The site on this ArsR family transcriptional regulator from Halobacteria poses a problem of mixed chemistry. Its largely helical surface sets small aliphatic side chains among histidines and charged residues, so a binder has to cover nonpolar patches while accommodating polar groups right beside them. The binder here is an antibody Fv. All the structures are computed predictions, and the outcomes come from scoring their interfaces rather than from measurement.

Target: MTTDHHESDVGSSLDAMFDVLSHRYRRRILVEVYRRTDRRRRSAFRVEAFSTRDELPEACRVRLHHVHLPKLAAAGFITWDRERGVVDRGPRFREIEPAIRLLHDNREKLPDDWL

Starting Fv: VH: QVQLQESGPGLVKPSETLSLTCTVSGGSLSSIDLFVGWIRQPPGKGLEWIGSIYSLGITLYNPSLKSRVTISVDTSKNQFSLKMNSMTAADTAVYYCARIEWLYDESSPNGYVLVFAYWGQGTLVTVSS VL: QSALTQPPSVSGAPGQRVAISCTGSSADLENLEPFHWYQQLPRTAPKLLIYGKNNRPSGVPDRFSGSQSGTSASLVITGLQPEDEADYFCQSTDEDTLYSVFGTGTKVTVL

Predicted structure:
């Protein structure tokens, strides 16, 4: 029998957020989802178009599909329809959205490789 | 459990093309995600990655071998294939196919690490005239 | 292209502790994933033994453990047993290219 604590959940949630933000490709994905699914701008995030636009090498495309998208989906920050190749906001996106907005709005203060 | 078995000729003449097959049993390639790496081991020596085939049909090759290696898959036959042109004595080795898996590692910044989780028995290929 | 460097051999008596190092070349391997370890018993295929920092697949005894620091890793066998006599290989993958690289191999001899 496992017992959850609210304080434990909050700490785990914040740690999960920083964990997903620790890689530039995961940051790029979350920023793209944020920008494309904002209520003022509503368009689908298509994985193929993202890969082509940024001219991702084949190895990066493999890791995107096998590592980064699954990790973000497992954390609940995105939903990923593998058959359609479409990514949308997940049930827990609202938890990371303020951090994404903060980083995006202050990007000039960040290192050049933050994305 | 899915199993892998290498097959092909045990003897290849110099300058000829090696053709090996890795047959999958215990599952269907049309209904499971299965990705394979090819690795070889010269007698008494270490392991050398040859190349791998991933999702989307993407193949990646060891740069030192890339010019003469082709890896492919035939899902209707439950098979992966390796072809290597211009064989020499230096290519004499045991050739393995191994299932690629991405395993969760909580301490890894990426969360998932690539391993060669299950290996075939291997097949010895000797290059001799 | 570059192999990961391992000592050619290590030995120990039954019950002893042995350690096997695995080191990447800094010039070629700055972007390596965590290292993995494979055991190859005589005349058999390699078998995954430890992956990532210290994860043991089902069936691997807890006397096998791993650790990693920077571009190097270590496999430790405590309570060495005669059946541990085998070749051991480390492996890593470049984060950017997905090229896999294996270590040169270490033969463990039980005295």
């Amino acid at each position: 029998m496992t017992t959850d604590h609210h304080e434990s959940d909050v700490g785990s949630s914040l740690d999960a957020m920083f964990d997903v933000l620790s890689h530039r490709y995961r940051r790029r994905i979350l920023v793209e989802v944020y920008r494309r699914t904002d209520r003022r701008r509503r368009s689908a995030f298509r994985v193929e178009a993202f890969s082509t636009r940024d001219e991702l090498p084949e190895a990066c495309r493999v890791r995107l599909h096998h590592v980064h998208l699954p990790k973000l989906a497992a954390a609940g920050f995105i939903t990923w329809d593998r058959e359609r190749g479409v990514v949308d906001r997940g049930p827990r996106f609202r938890e990371i959205e303020p951090a994404i907005r903060l980083l995006h709005d202050n990007r000039e203060k960040l290192p050049d490789d933050w994305l | 459990q899915v199993q892998l078995q290498e097959s092909g000729p045990g003897l290849v003449k110099p300058s000829e093309t090696l053709s090996l097959t890795c047959t999958v049993s215990g599952g269907s390639l049309s209904s499971i995600d299965l990705f394979v790496g090819w690795i070889r081991q010269p007698p008494g020596k270490g392991l050398e990655w040859i190349g791998s085939i991933y999702s989307l049909g993407i193949t990646l090759y060891n740069p030192s071998l890339k010019s003469r290696v082709t890896i492919s898959v035939d899902t209707s036959k439950n098979q992966f294939s390796l072809k290597m042109n211009s064989m020499t004595a230096a290519d004499t080795a045991v050739y393995y196919c191994a299932r690629i898996e991405w395993l969760y590692d909580e301490s890894s910044p990426n969360g998932y690490v690539l391993v060669f989780a299950y290996w075939g028995q291997g097949t010895l290929v000797t290059v001799s005239s | 292209q570059s192999a990961l460097t391992q000592p050619p051999s290590v030995s120990g008596a039954p019950g002893q502790r042995v350690a096997i190092s695995c080191t990447g070349s800094s010039a070629d391997l700055e972007n390596l994933e965590p290292f993995h370890w494979y055991q190859q018993l005589p005349r058999t295929a390699p078998k995954l033994l430890i992956y990532g920092k210290n994860n043991r697949p089902s069936g691997v005894p807890d006397r096998f453990s791993g650790s990693q620091s920077g571009t190097s890793a270590s496999l430790v066998i405590t309570g060495l047993q005669p059946e541990d006599e085998a070749d051991y290989f480390c492996q890593s993958t470049d984060e950017d290219t997905l090229y896999s690289v294996f270590g040169t191999g270490t033969k463990v001899t039980v005295l």

HC and LC mark the antibody's heavy and light chains, each numbered sequentially, and residues without a prefix belong to the target. Each design is built on the best so far, called the parent, and compared with it.

The first design is HC Y112→L + LC L98→P. In the parent, the tyrosine lies against V67 and K71, and the leucine covers A59, V62 and R63. The pair scores far below the parent, with no reliable binding pose. Losing the ring or constraining the CDR-L3 backbone with proline could each be responsible.

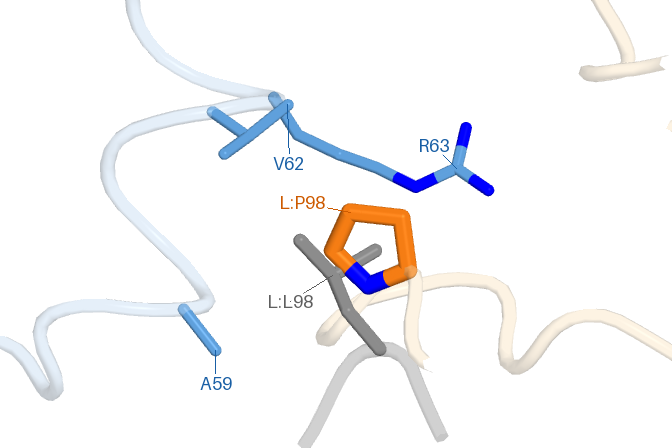
LC L98→P, with the old side chain gray, the new one orange, and target residues A59, V62 and R63 blue. Here and below, any dashes link polar atoms that lie close in one sampled model; the description keeps to bonds found in a majority of the models.

Next comes HC N110→Y + LC T93→K. The asparagine grazes H23, R26, R63, V67, H68 and K71, while the threonine just reaches R63. These replacements are expected to hurt. The pose is uncertain, but tyrosine may be too bulky here, and lysine would bring positive charge near an arginine.

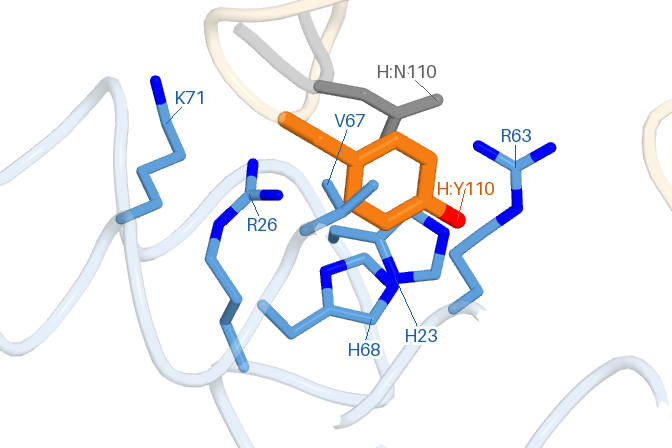
HC N110→Y laid onto the parent's pose, among H23, R26, R63, V67, H68 and K71.

HC L56→I + LC T97→P changes a leucine resting on H65 and a threonine at the edge of A59. The design falls far below the parent and cannot be placed with confidence. Proline may distort CDR-L3, although isoleucine's branching near the backbone could matter too.

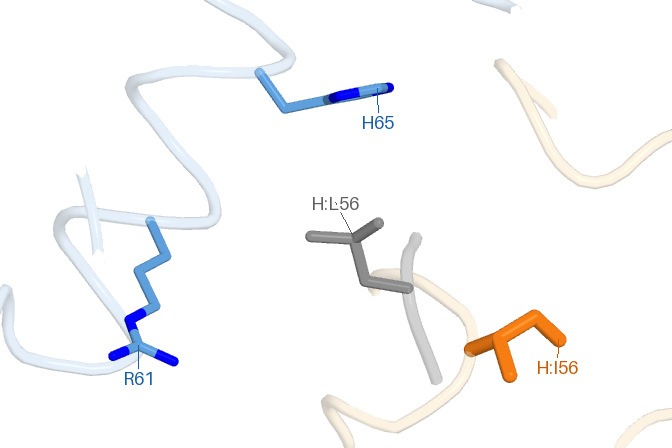
HC L56→I beside R61 and H65.

In LC E33→P + LC L98→F, the glutamate starts out in a salt bridge with R63, and the leucine sits on A59, V62 and R63. This is expected to hurt badly, and no dependable pose emerges. A lost charge pair, a constrained CDR-L1 and an oversized ring are all plausible causes.

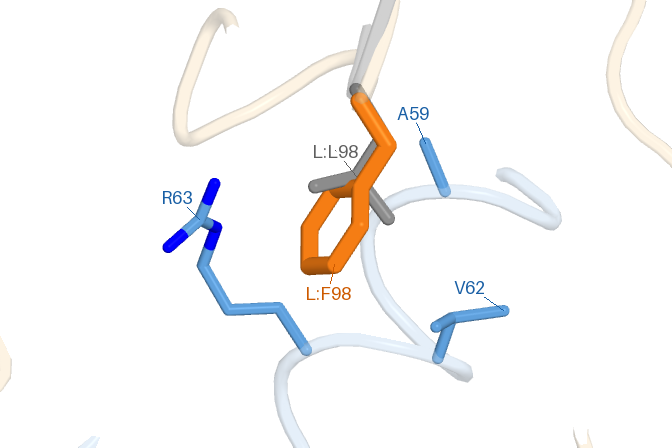
LC L98→F superimposed on the parent's pose, with A59, V62 and R63.

LC E33→I + LC D96→H replaces the same partner of R63, along with an aspartate that brushes A59. It scores about level with the parent, which is retained. The histidine stays marginal and the isoleucine finds no lasting contact. LC E95 also loses its backbone hydrogen bond to R63, and HC Y112 its packing on K71. The salt bridge thus seems dispensable here, though the contacts do not explain why these losses cost so little.

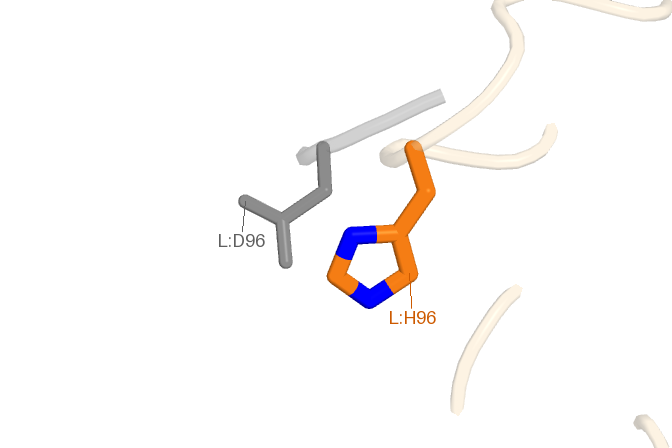
LC D96→H, with no target residue near enough to draw.

With HC P109→T + LC E95→W, the original proline skims S22 and R26, and the glutamate makes that backbone hydrogen bond to R63. The score is essentially unchanged, so the parent stays. Threonine skims the same residues, while tryptophan keeps the bond and adds packing on R63. A backbone interaction can survive a very different side chain, which may explain the tolerance.

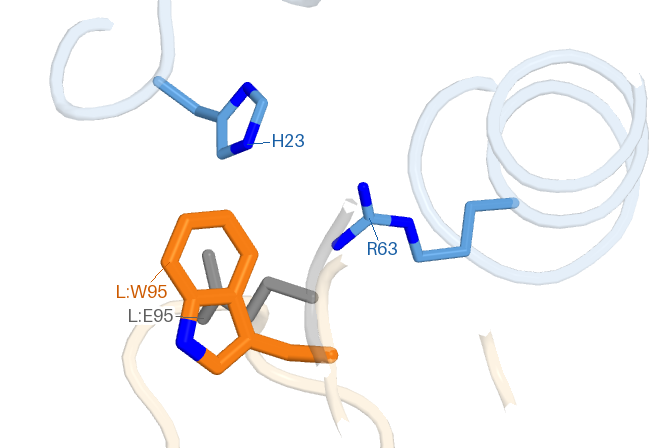
LC E95→W near H23 and R63.

HC Y54→L + LC D96→E alters a tyrosine lying on V62 and the aspartate bordering A59. Together they score below the parent, leaving the pose unresolved. Since the aspartate is peripheral and has been replaced without net cost, the loss of the flat ring over V62 is the likelier cause.

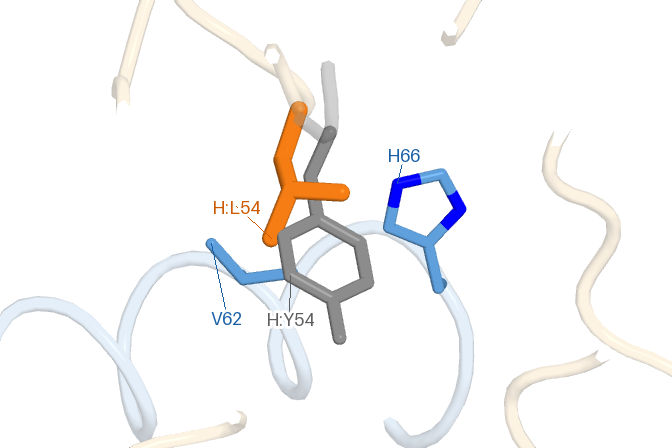
HC Y54→L with V62 and H66.

Both sites in HC L60→S + LC T97→V face A59, the leucine closely and the threonine only lightly. The change is expected to hurt. There is no trustworthy pose to inspect, but a small, polar serine would probably cover the alanine's methyl group less well.

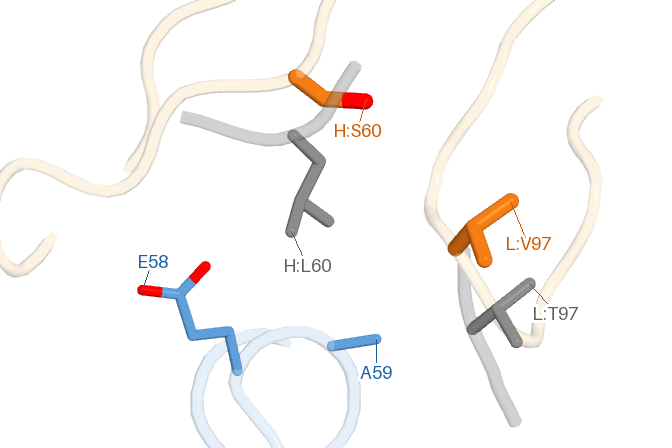
HC L60→S and LC T97→V around E58 and A59.

HC G111→D + LC L98→H takes a glycine just within reach of K71 and the leucine over A59, V62 and R63. The result scores far below the parent, again without a settled pose. Histidine may suit the aliphatic patch poorly, or CDR-H3 may need glycine's backbone freedom.

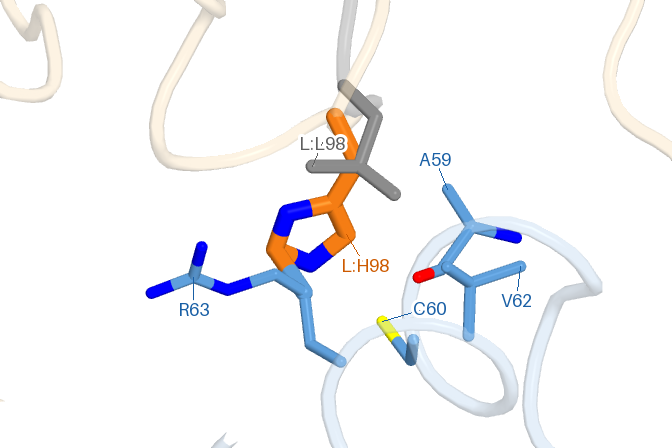
LC L98→H with A59, C60, V62 and R63.

In HC D33→Q + HC Y112→M, the aspartate has only a glancing contact with R82, and the tyrosine lies across V67 and K71. This design scores above the parent and takes its place. Glutamine remains at the fringe of R82, and methionine packs against V67 alone. A flexible nonpolar chain is a reasonable partner for valine, but the contacts offer no clear reason for the gain.

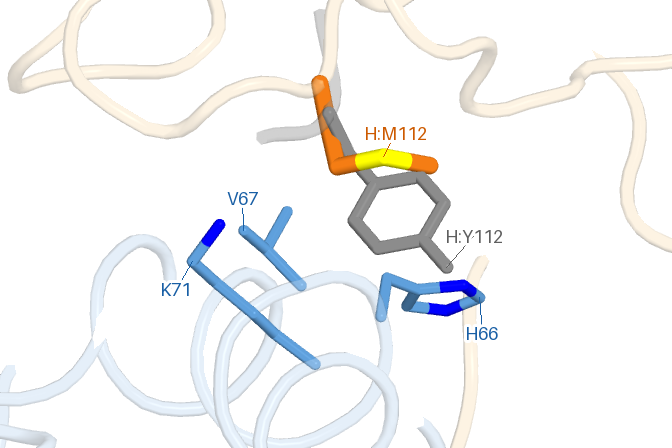
HC Y112→M beside H66, V67 and K71.

HC F35→S + HC S55→N centres on H66, which both old residues press against and the serine also hydrogen-bonds. The pair is expected to help and is carried forward. HC S35 now only grazes H66, HC N55 hydrogen-bonds to it, and HC L56 gains contact with V62. Removing the phenyl ring may give the histidine roomier, more polar surroundings.

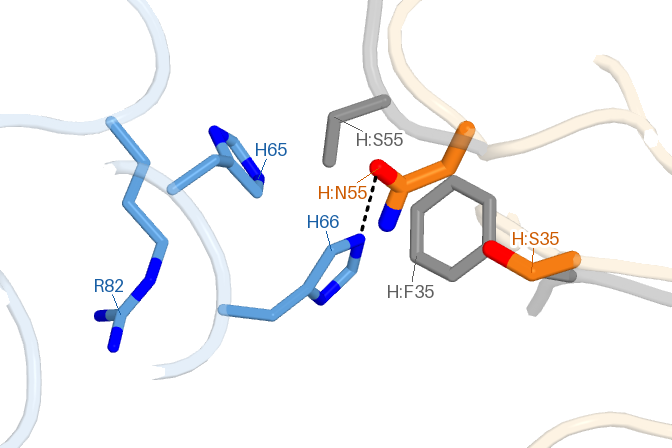
HC S55→N and HC F35→S with H65, H66 and R82.

LC T93→D + LC L98→V changes a threonine that now has no stable contact and the leucine spanning A59, V62 and R63. It scores below the parent. Aspartate only just reaches R63, and valine keeps A59 and R63 but misses V62. HC L56 also leaves V62, and HC N55 trades its hydrogen bond to H66 for packing. These losses apparently outweigh new contacts from HC L60 to E58 and LC D94 to R63.

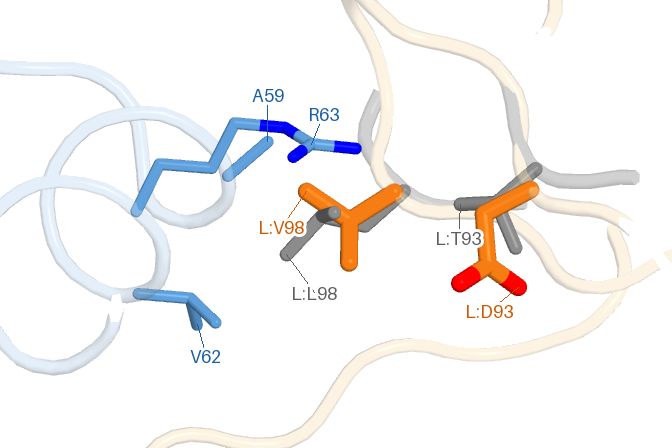
LC L98→V and LC T93→D facing A59, V62 and R63.

HC Q33→D + HC M112→Y restores two starting residues, replacing a glutamine with no persistent contact and a methionine on V67. The design scores above the parent and succeeds it. HC D33 now forms a salt bridge with R82 and a hydrogen bond to H65, while HC Y112 spreads over V67, P70 and K71. HC I32 gains a backbone hydrogen bond to H65 and packs against R82 and E83, as HC L56 lets go of V62 and H65. The preference between these pairs has reversed, probably because HC S35 and HC N55 allow CDR-H1 to settle where the aspartate can reach its partners.

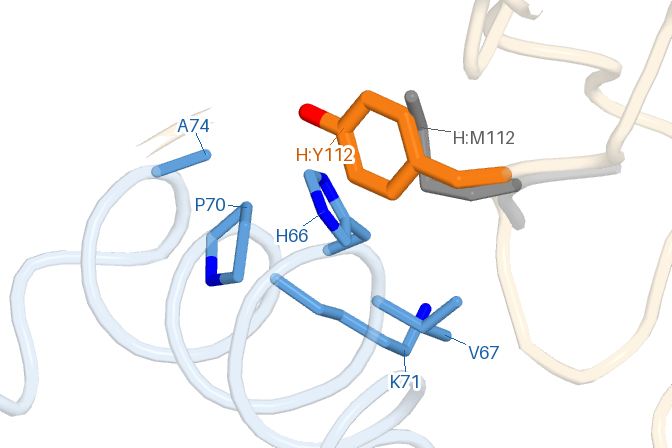
HC M112→Y with H66, V67, P70, K71 and A74.

In HC N55→S + LC S100→A, the asparagine leans on H65 and hydrogen-bonds to H66, while the LC serine has no regular target contact. These replacements are expected to hurt. HC S55 bonds to both histidines, but the pose shifts. Despite added contacts at H66, the hydrogen bonds from HC D33 to H65 and HC N110 to R26 disappear, and HC L60 leaves A59. Asparagine may therefore help position the wider interface, though an indirect LC effect is possible.

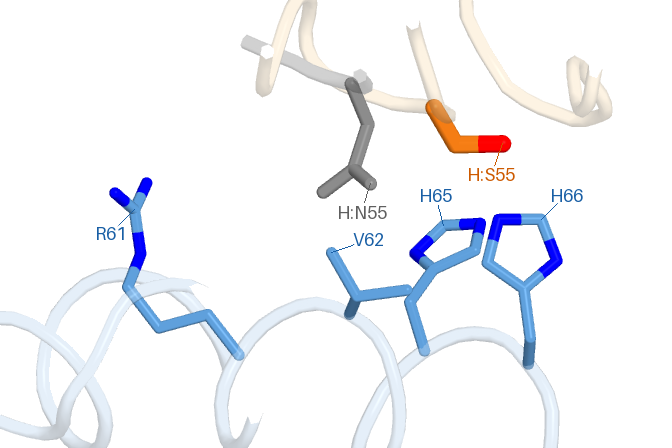
HC N55→S among R61, V62, H65 and H66.

HC S35→N + HC I58→L replaces a serine now hydrogen-bonded to H66 and an isoleucine against E58 and V62. The score drops far below the parent's. Asparagine merely brushes H66, and leucine lies on R61 and V62. Some packing appears elsewhere in CDR-H2, but HC I32 and HC D33 lose their hydrogen bonds to H65, and HC I32 leaves R82. As with the original phenylalanine, a side chain larger than serine may keep CDR-H1 from seating.

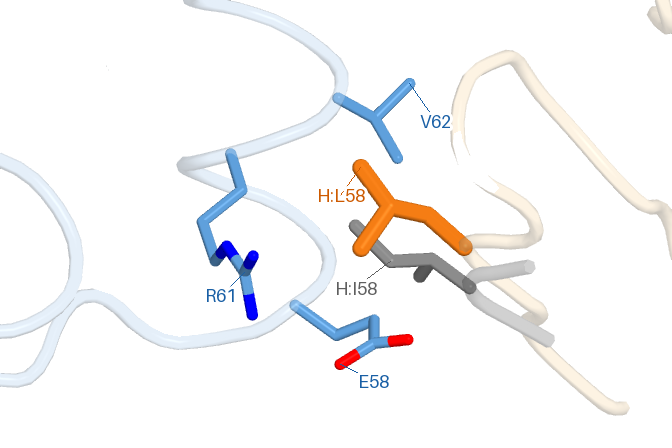
HC I58→L next to E58, R61 and V62.

HC D33→L + LC L98→E changes the aspartate holding H65 and R82 and the leucine on A59, V62 and R63. The combination is expected to hurt. Glutamate preserves the packing and adds a salt bridge to R63, but HC L33 has no lasting contact, and HC I32 loses H65, R82 and E83. The release of CDR-H1 is the likelier source of the cost.

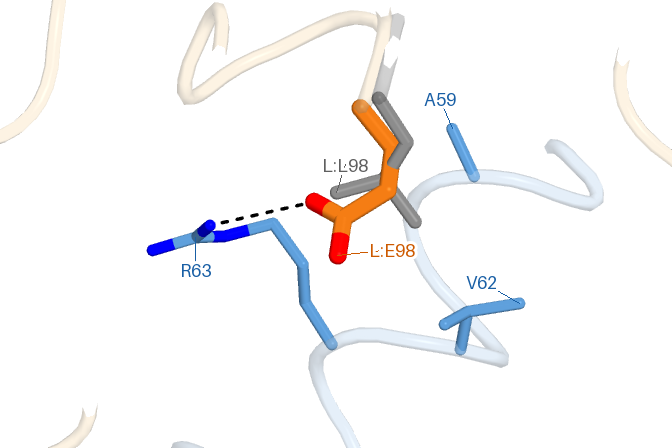
LC L98→E against A59, V62 and R63.

The best design overall is the one that restores HC D33 and HC Y112. It differs from the start only by HC F35→S + HC S55→N, yet scores far above it, with a confidently predicted interface.

Its sequence: VH: QVQLQESGPGLVKPSETLSLTCTVSGGSLSSIDLSVGWIRQPPGKGLEWIGSIYNLGITLYNPSLKSRVTISVDTSKNQFSLKMNSMTAADTAVYYCARIEWLYDESSPNGYVLVFAYWGQGTLVTVSS VL: QSALTQPPSVSGAPGQRVAISCTGSSADLENLEPFHWYQQLPRTAPKLLIYGKNNRPSGVPDRFSGSQSGTSASLVITGLQPEDEADYFCQSTDEDTLYSVFGTGTKVTVL

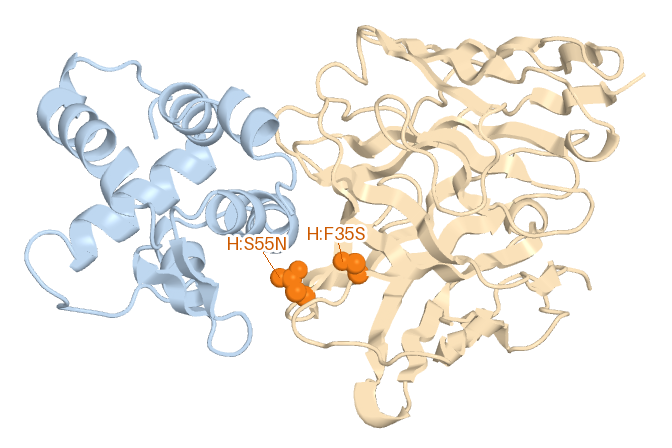
The whole final complex, with the target pale blue, the binder pale orange, and side chains that differ from the start as orange spheres.

The predictions favor compact polar groups around the target's histidines: serine at HC 35 and asparagine at HC 55 for H66 and, with those in place, aspartate at HC 33 for H65 and R82, supported by HC I32. Around this centre they favor aromatic cover, with HC Y54 on V62 and HC Y112 across V67, P70 and K71. HC W102, never varied, contacts V62, H66 and V67. The aliphatic HC I58, HC L60 and LC L98 cover the stretch from E58 to R63, whereas LC E33 and LC E95 appear more tolerant of change despite contacting R63.

The likely things to avoid are bulk at HC 35, a nonpolar residue at HC 33, rings or a shorter chain at LC 98, and proline at LC 97 or LC 98. Because the replacements all come in pairs, these single-position preferences are inferences, and HC 33 and HC 112 show that a preference can reverse when other parts of the interface change.